The target was the CysO-cysteine peptidase from Acidimicrobiaceae.

Target sequence: MSVGTLVTMVEMQTLTRDIILAHCTQEYPLEACGMLLGDERGVSQAYPTRNEARSARIFVADPADVASARESAVSQGLNVVGVYHSHTNSEAFPSPTDVAQAPDPSWFYVVVSLARPLAELRCFAIRDGMVTELMIGEPEPSGGLVS

Starting minibinder sequence: NSPGEKERKKQAFKKKVLALLDKFEARVLAADRSEETKEHMLIIISFKTRAAKKKGVSRHALELVYNQVKELKKELN

The two are predicted to dock like this:
Amino acid sequence: MSVGTLVTMVEMQTLTRDIILAHCTQEYPLEACGMLLGDERGVSQAYPTRNEARSARIFVADPADVASARESAVSQGLNVVGVYHSHTNSEAFPSPTDVAQAPDPSWFYVVVSLARPLAELRCFAIRDGMVTELMIGEPEPSGGLVS
Amino acid sequence: NSPGEKERKKQAFKKKVLALLDKFEARVLAADRSEETKEHMLIIISFKTRAAKKKGVSRHALELVYNQVKELKKELN
């Protein structure tokens, strides 16, 4: 058991969440995946990737697209902070395979369910095989204007 | 419902979804919002339009798009 501060929140703008949902819906009935860019507080950008397999495993993202996501993050002063993928027929929760193949405990793991007509998006931390759901919150706008 | 009736209803729903996407795109272009917000919404609309236009699109996929367009419209207001 690791000794550390539990992460209970992830910052993500509603439009970033909408891009993830739109990409996953576009790929339906195939499973979609992509990278999450941001920092330790949350996700500021979704980077869609091609899924080279027909499974819900995180490691099936096209390696060239993953490399491009890392380059995009660097160019913007961001980090790759996680991964998303969709479940076409099951709930928005990491499968045992997703948990086993989640090697970075600092990452945000977003799972989208398209099983019902109202898509569901949830975010998790995965540490030592233990799944913890994170509350998604809007980043506070600097300067007081809403965009 | 008969298979022919289900297909006819699906095609009518598809037309409704595509019309909503076209109407919403026009609203986004005319909205008093930042260029970044508009660009993100147009990307989202393009993904949803491609989803709805896919050959052999299922009723379920159209329902996903429809519900997502309704949510996105609330974000513009």

All structures and binding effects here are model predictions, and experiments might show something different.

## Candidate 1: A51N, K54Y

With A51N and K54Y, binding was expected to fall sharply relative to the starting design, the first baseline. In that design, Ala51 on the binder's second helix rested against target Thr25 and Gln26, and Lys54, in the following loop, hydrogen-bonded to the backbone of target Gln26 and Tyr28. The candidate could not be placed reliably on the target. Crowding at position 51 or loss of the lysine's bonds might have been responsible.

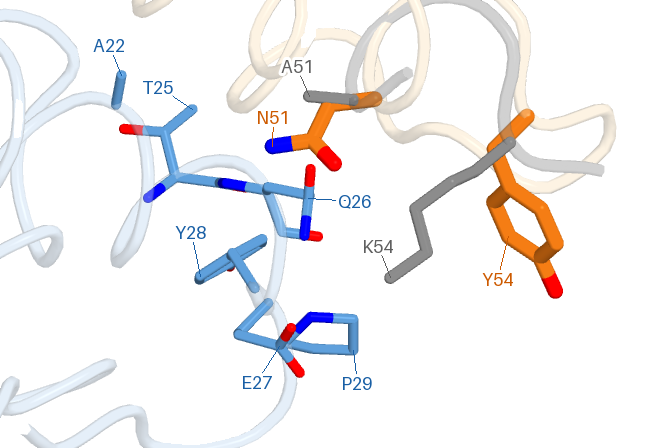
A51N and K54Y laid onto the baseline pose near target Thr25, Gln26 and Tyr28, with old side chains gray, new ones orange and target residues blue. In every panel, a dashed line is a polar contact in that particular model; some don't hold up in repeat predictions, and the text doesn't count them.

## Candidate 2: E63K, Q68M, E75R

Applied to the baseline's third helix, E63K, Q68M and E75R strongly disfavored predicted binding. Lys63 kept the contact with target Pro117. Met68 exchanged a hydrogen bond to target Thr25 for packing against Leu21, and Arg75 turned a like-charge pairing with target Asp18 into a salt bridge. Elsewhere the binder gained a few contacts, but its Lys54 lost the bond to Tyr28. The lost hydrogen bonds may have outweighed the gains.

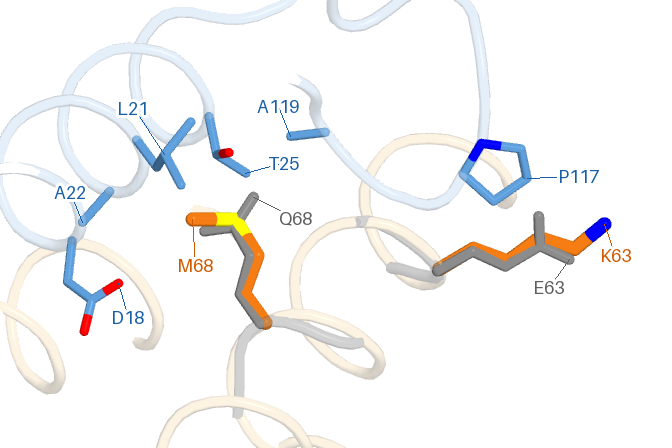
Q68M and E63K beside target Leu21, Thr25 and Pro117.

## Candidate 3: R50K, K54F, E75M

Once R50K, K54F and E75M were made, the modelled interaction was severely undermined. Lys50 still lay against target Gln26 but lacked the arginine's hydrogen bond to it. Phe54, whose side chain cannot donate such bonds, had no lasting contact with the target. Met75 removed the charge clash with Asp18 and added packing on target Leu15, apparently too little to offset the losses around Gln26.

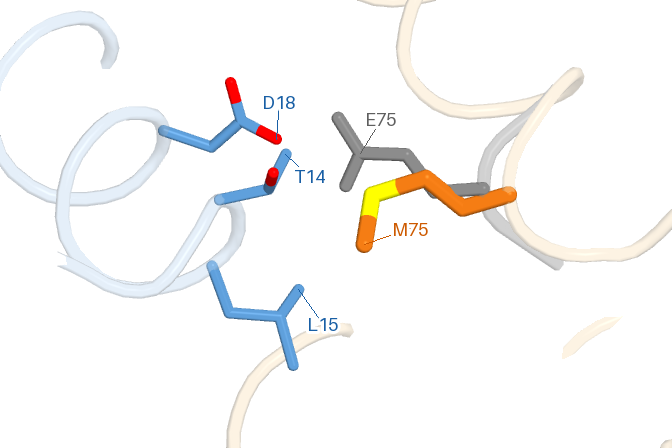
E75M beside target Thr14, Leu15 and Asp18.

## Candidate 4: H40A, F47Y

The H40A and F47Y changes, both on the second helix, helped predicted binding. His40 had only grazed target Leu15, and Ala40 grazed both Leu15 and Ile19. Tyr47 lay on target Ala22, His23 and Gln26, just as phenylalanine had. Alanine favors helices and a hydroxyl may suit a partly exposed ring, but the nearly unchanged contacts did not explain the gain. Both mutations entered the baseline.

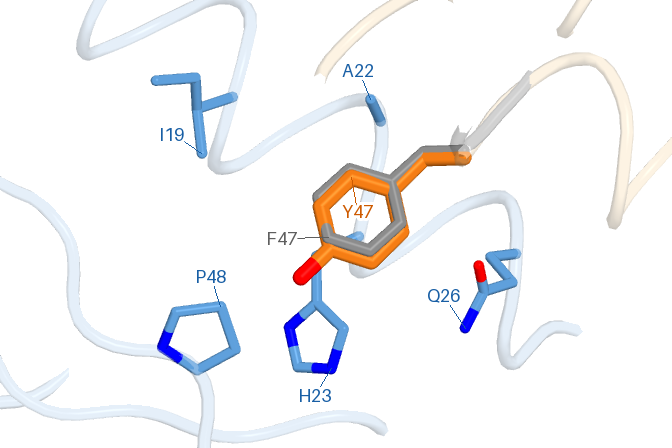
F47Y beside target Ala22, His23 and Gln26.

## Candidate 5: R33K, Y47F, E75Q

Bearing R33K, Y47F and E75Q, the binder was predicted to bind less strongly than the new baseline. Loop position 33 stayed clear of the target with either residue, and Phe47 kept the tyrosine's packing partners. Gln75 replaced the repulsion from target Asp18 with a hydrogen bond, which looked favorable. The decline was consistent with a preference for tyrosine at 47, though the accompanying mutations left that unproven.

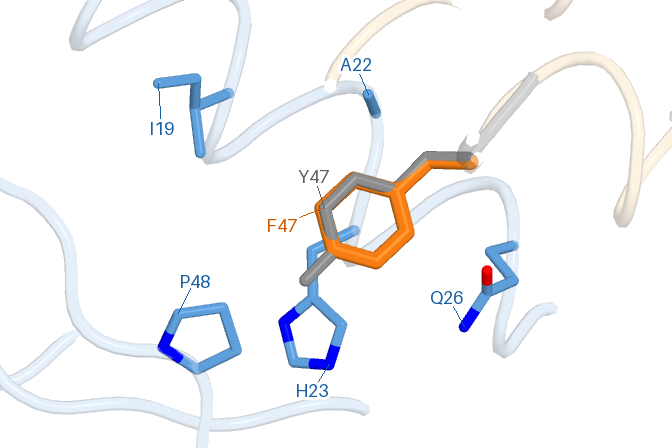
Y47F beside target Ala22, His23 and Gln26.

## Candidate 6: Y47K, H60N, E75R

Following Y47K, H60N and E75R, the binder was expected to bind far less tightly. No dependable pose emerged, so any bridge from Arg75 to target Asp18 could not be judged. Two rings had been removed: Tyr47 from the target helix, and His60, on the binder's third helix, from target Tyr28, Arg116 and Pro117. His60 had also hydrogen-bonded to the backbone of target Leu114. Lysine and asparagine probably could not supply the same flat surfaces.

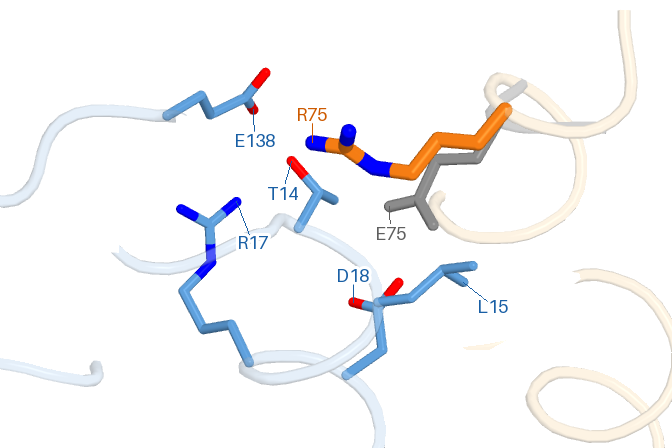
E75R laid onto the baseline pose near target Thr14, Arg17 and Asp18.

## Candidate 7: K54D, H60Y, E63K

With K54D, H60Y and E63K, binding was expected to drop far below the baseline. The binder's placement was again uncertain. Glu63 had only brushed target Pro117, so the other mutations were likelier causes. Aspartate could not take over the lysine's role as a donor to the target backbone, while tyrosine was longer than histidine and lacked the ring nitrogens suited to bonding with target Leu114.

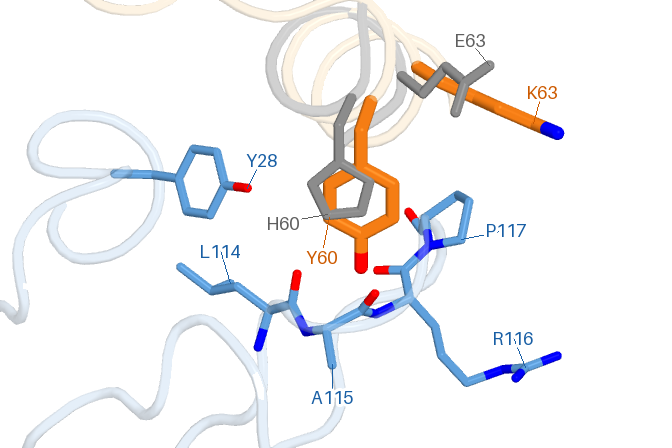
H60Y and E63K laid onto the baseline pose near target Tyr28, Leu114, Arg116 and Pro117.

## Candidate 8: N67W, E75K

Applied to the baseline, N67W and E75K disfavored predicted binding. Trp67, on the third helix, packed against target Pro117 and Leu118 but gave up the asparagine's hydrogen bond to the Pro117 backbone. Binder Leu64 also lost touch with target Ala119. Lys75 formed a salt bridge with target Asp18, yet this apparently failed to compensate for a poorer fit along the target loop.

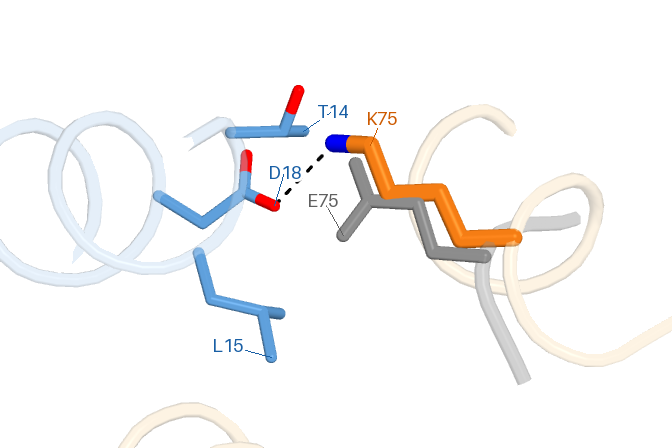
E75K beside target Thr14, Leu15 and Asp18.

## Candidate 9: K48L, A51H, Q68T

Once K48L, A51H and Q68T were made, the predicted interaction was badly weakened. On the second helix, Leu48 kept the lysine's contact with target Ala22 and added Thr25. His51 gained hydrogen bonds to the backbone of target Thr25, Gln26 and Tyr28. The shorter Thr68 lost the glutamine's bond to Thr25 and scarcely reached it. Contacts increased overall and did not account for the drop, though histidine may have strained a spot suited to alanine.

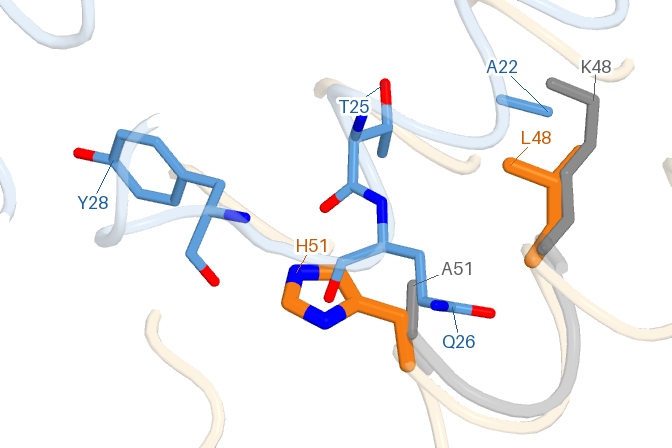
A51H and K48L beside target Ala22, Thr25, Gln26 and Tyr28.

## Candidate 10: I44K, A51D, E75D

The I44K, A51D and E75D changes greatly hurt predicted binding. The model found no trustworthy arrangement for the complex. Ile44, on the second helix, had packed against target Asp18 and Ile19, and Ala51 against Thr25 and Gln26. Placing charges at both sites probably made them costly to shield from water. Asp75, meanwhile, retained the negative charge that had sat near target Asp18.

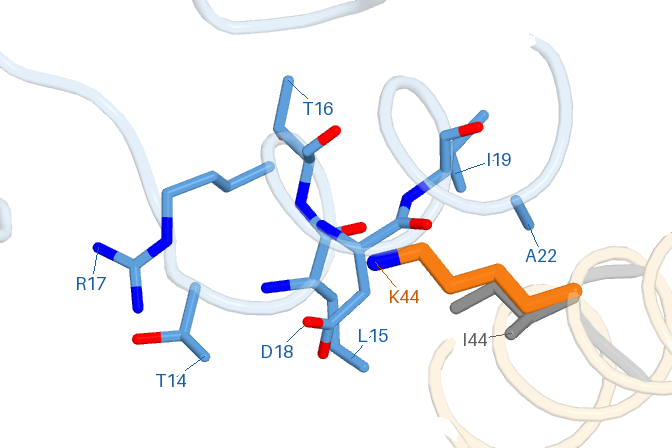
I44K laid onto the baseline pose near target Asp18, Ile19 and Ala22.

## Candidate 11: T37Y, Y47H

Bearing T37Y and Y47H, the binder was modelled as binding less strongly. Tyr37, on the second helix, made fuller contact with target Leu15 than threonine had. His47 stayed on target Ala22 and hydrogen-bonded to Gln26, but no longer packed against His23 or Gln26. Binder Arg50 lost its own bond to Gln26. The smaller ring therefore seemed to trade one hydrogen bond for another while covering less of the target.

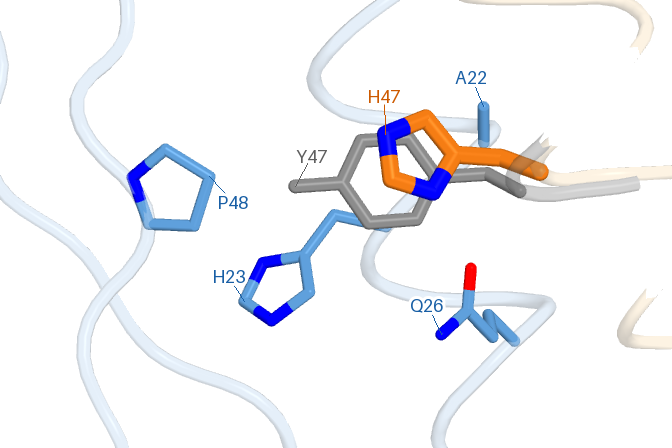
Y47H beside target Ala22, His23 and Gln26.

## Candidate 12: A40H, K54Q, E63S

Following A40H, K54Q and E63S, predicted binding was much looser. No convincing pose was obtained. His40 had been compatible with a bound pose in the starting design, and Glu63 made only marginal contact with target Pro117. That left K54Q as the main suspect: shorter and uncharged, glutamine may have been unable to hold the backbone of target Gln26 and Tyr28.

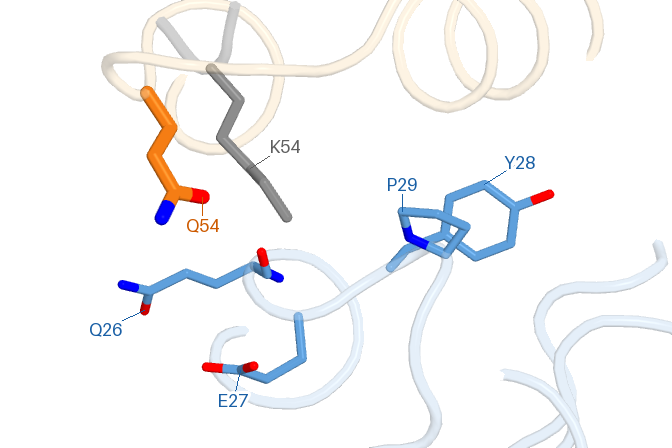
K54Q beside target Gln26, Glu27 and Tyr28.

## Candidate 13: M41L, Q68S

With M41L and Q68S, binding was expected to decrease steeply. The binder's position on the target was unresolved. Met41, on the second helix, had packed against target Leu15, and branched leucine may have fitted less well than flexible methionine. Serine was probably too short to keep the bond from Gln68 to target Thr25. The two effects could not be separated.

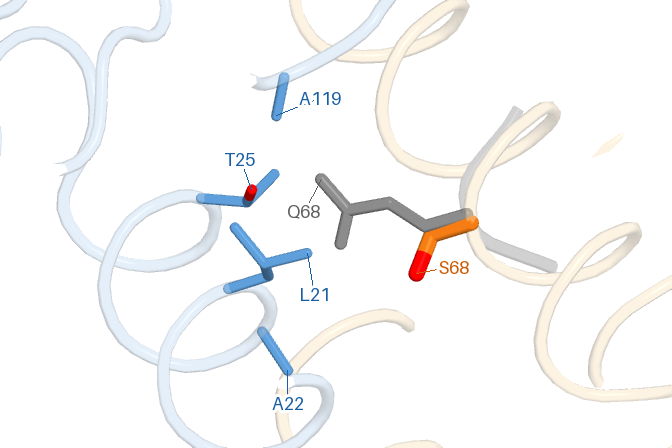
Q68S laid onto the baseline pose near target Leu21, Ala22 and Thr25.

## Candidate 14: K48L, A61G, Q68R

Applied to the baseline, K48L, A61G and Q68R favored predicted binding. Leu48 covered target Thr25 as well as Ala22, while Gly61, on the third helix, kept only a trace of the alanine's contact with target Tyr28. Arg68 gave up the bond to Thr25 and packed against target Leu21, despite approaching the like-charged Arg17. Binder Asn67 and Glu71 gained packing on target Pro117 and Leu118, respectively, while Leu64 lost Ala119.

Better nonpolar packing was a plausible explanation, but K48L had also appeared in candidate 9, and Met68 had reached Leu21 in candidate 2, so the combination seemed to matter. All three mutations entered the baseline.

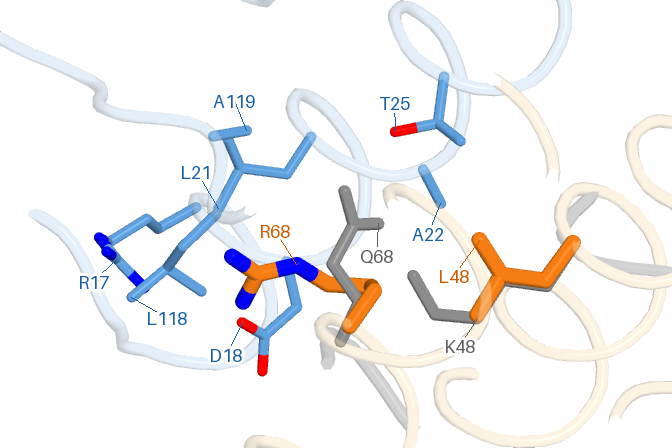
Q68R and K48L beside target Arg17, Leu21, Ala22 and Thr25.

## Candidate 15: L64Y, E71Q

Once L64Y and E71Q were made on the third helix, the computed interaction was greatly undermined. Leu64 had nestled against target Tyr28, Leu114 and Pro117. Tyr64 left Tyr28, reached Ala119 and hydrogen-bonded to the backbone of Leu114 and Arg116. However, Gln71 lost the glutamate's contact with target Leu118, and binder His60 and Asn67 both lost packing along the same loop. The larger ring may have pushed its neighbors away from the target.

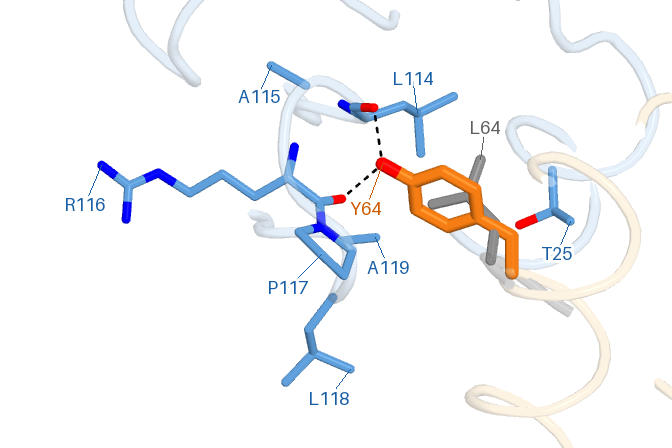
L64Y beside target Leu114, Arg116, Pro117 and Ala119.

## Candidate 16: A51F, K54E, L64F

The A51F, K54E and L64F changes hurt predicted binding. The binder adopted a different pose, with Phe64 against target Leu21, Ala22 and Thr25 instead of the loop residues. Phe51 lay on target Ala22 and Gln26, and Glu54 had no stable partner. Added bulk and the missing lysine bonds probably both worked against the original arrangement.

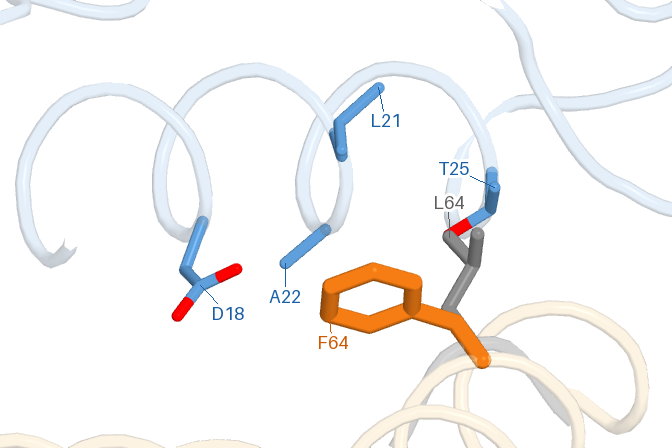
L64F beside target Leu21, Ala22 and Thr25, with the old binder laid onto the new pose.

## Candidate 17: A40P, K54Y

Bearing A40P and K54Y, the binder was predicted to bind much less strongly. Pro40 kept the contact that alanine made with target Leu15 in this baseline, but binder Thr37 lost its own, perhaps because proline distorted the helix. Tyr54 made no persistent contact, forfeiting the bonds to the backbone of target Gln26 and Tyr28.

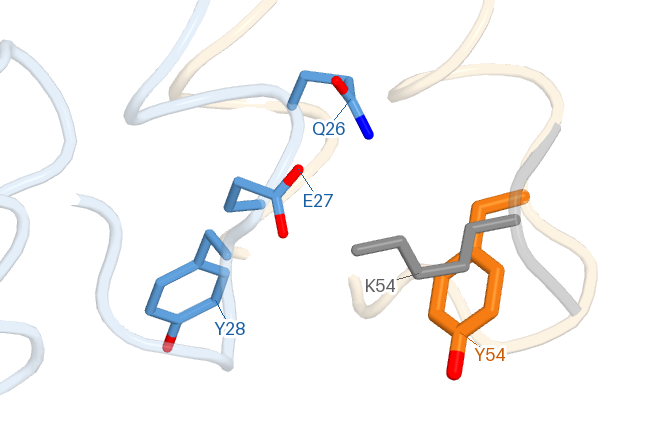
K54Y beside target Gln26, Glu27 and Tyr28.

## Final design

Candidate 14 was the best overall, carrying H40A, F47Y, K48L, A61G and Q68R. Its predicted binding was far better than the starting design's, and its interface was modelled with confidence.

Final sequence: NSPGEKERKKQAFKKKVLALLDKFEARVLAADRSEETKEAMLIIISYLTRAAKKKGVSRHGLELVYNRVKELKKELN

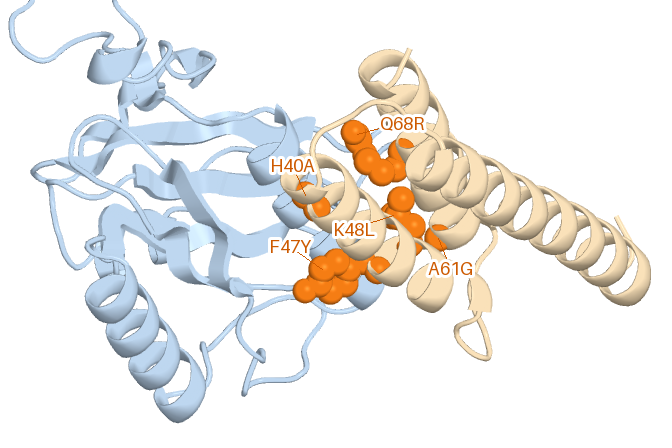
The whole final complex, with the target pale blue, the binder pale orange and side chains that differ from the start as orange spheres.

## What the target wanted

The predictions favored a binder gripping both the target helix from Thr14 to Glu27 and the loop from Leu114 to Ala119. Every candidate combined mutations, so preferences at single positions remained inferences.

Along the target helix, they favored mostly nonpolar binder side chains: Ala40 and Met41 at Leu15, Ile44 at Ile19, Tyr47 across Ala22, His23 and Gln26, and Leu48 and a small Ala51 at Thr25. Long Arg68 packed on Leu21. At the helix's end, the favored residues were positively charged donors, Arg50 for Gln26 and Lys54 for the Gln26 and Tyr28 backbone. Every candidate that replaced Lys54 fared worse. Against the target loop, the predictions favored His60 and Asn67 for backbone hydrogen bonds, with Leu64 between them and Glu71 on Leu118.

The changes to avoid, by these predictions, were larger or charged residues at 51, aromatic rings at 64 or 67, short side chains at 68, lysine at 44 and proline within the second helix. No candidate that relieved the repulsion between binder Glu75 and target Asp18 improved, and new salt bridges or hydrogen bonds did not appear to repay the loss of existing contacts.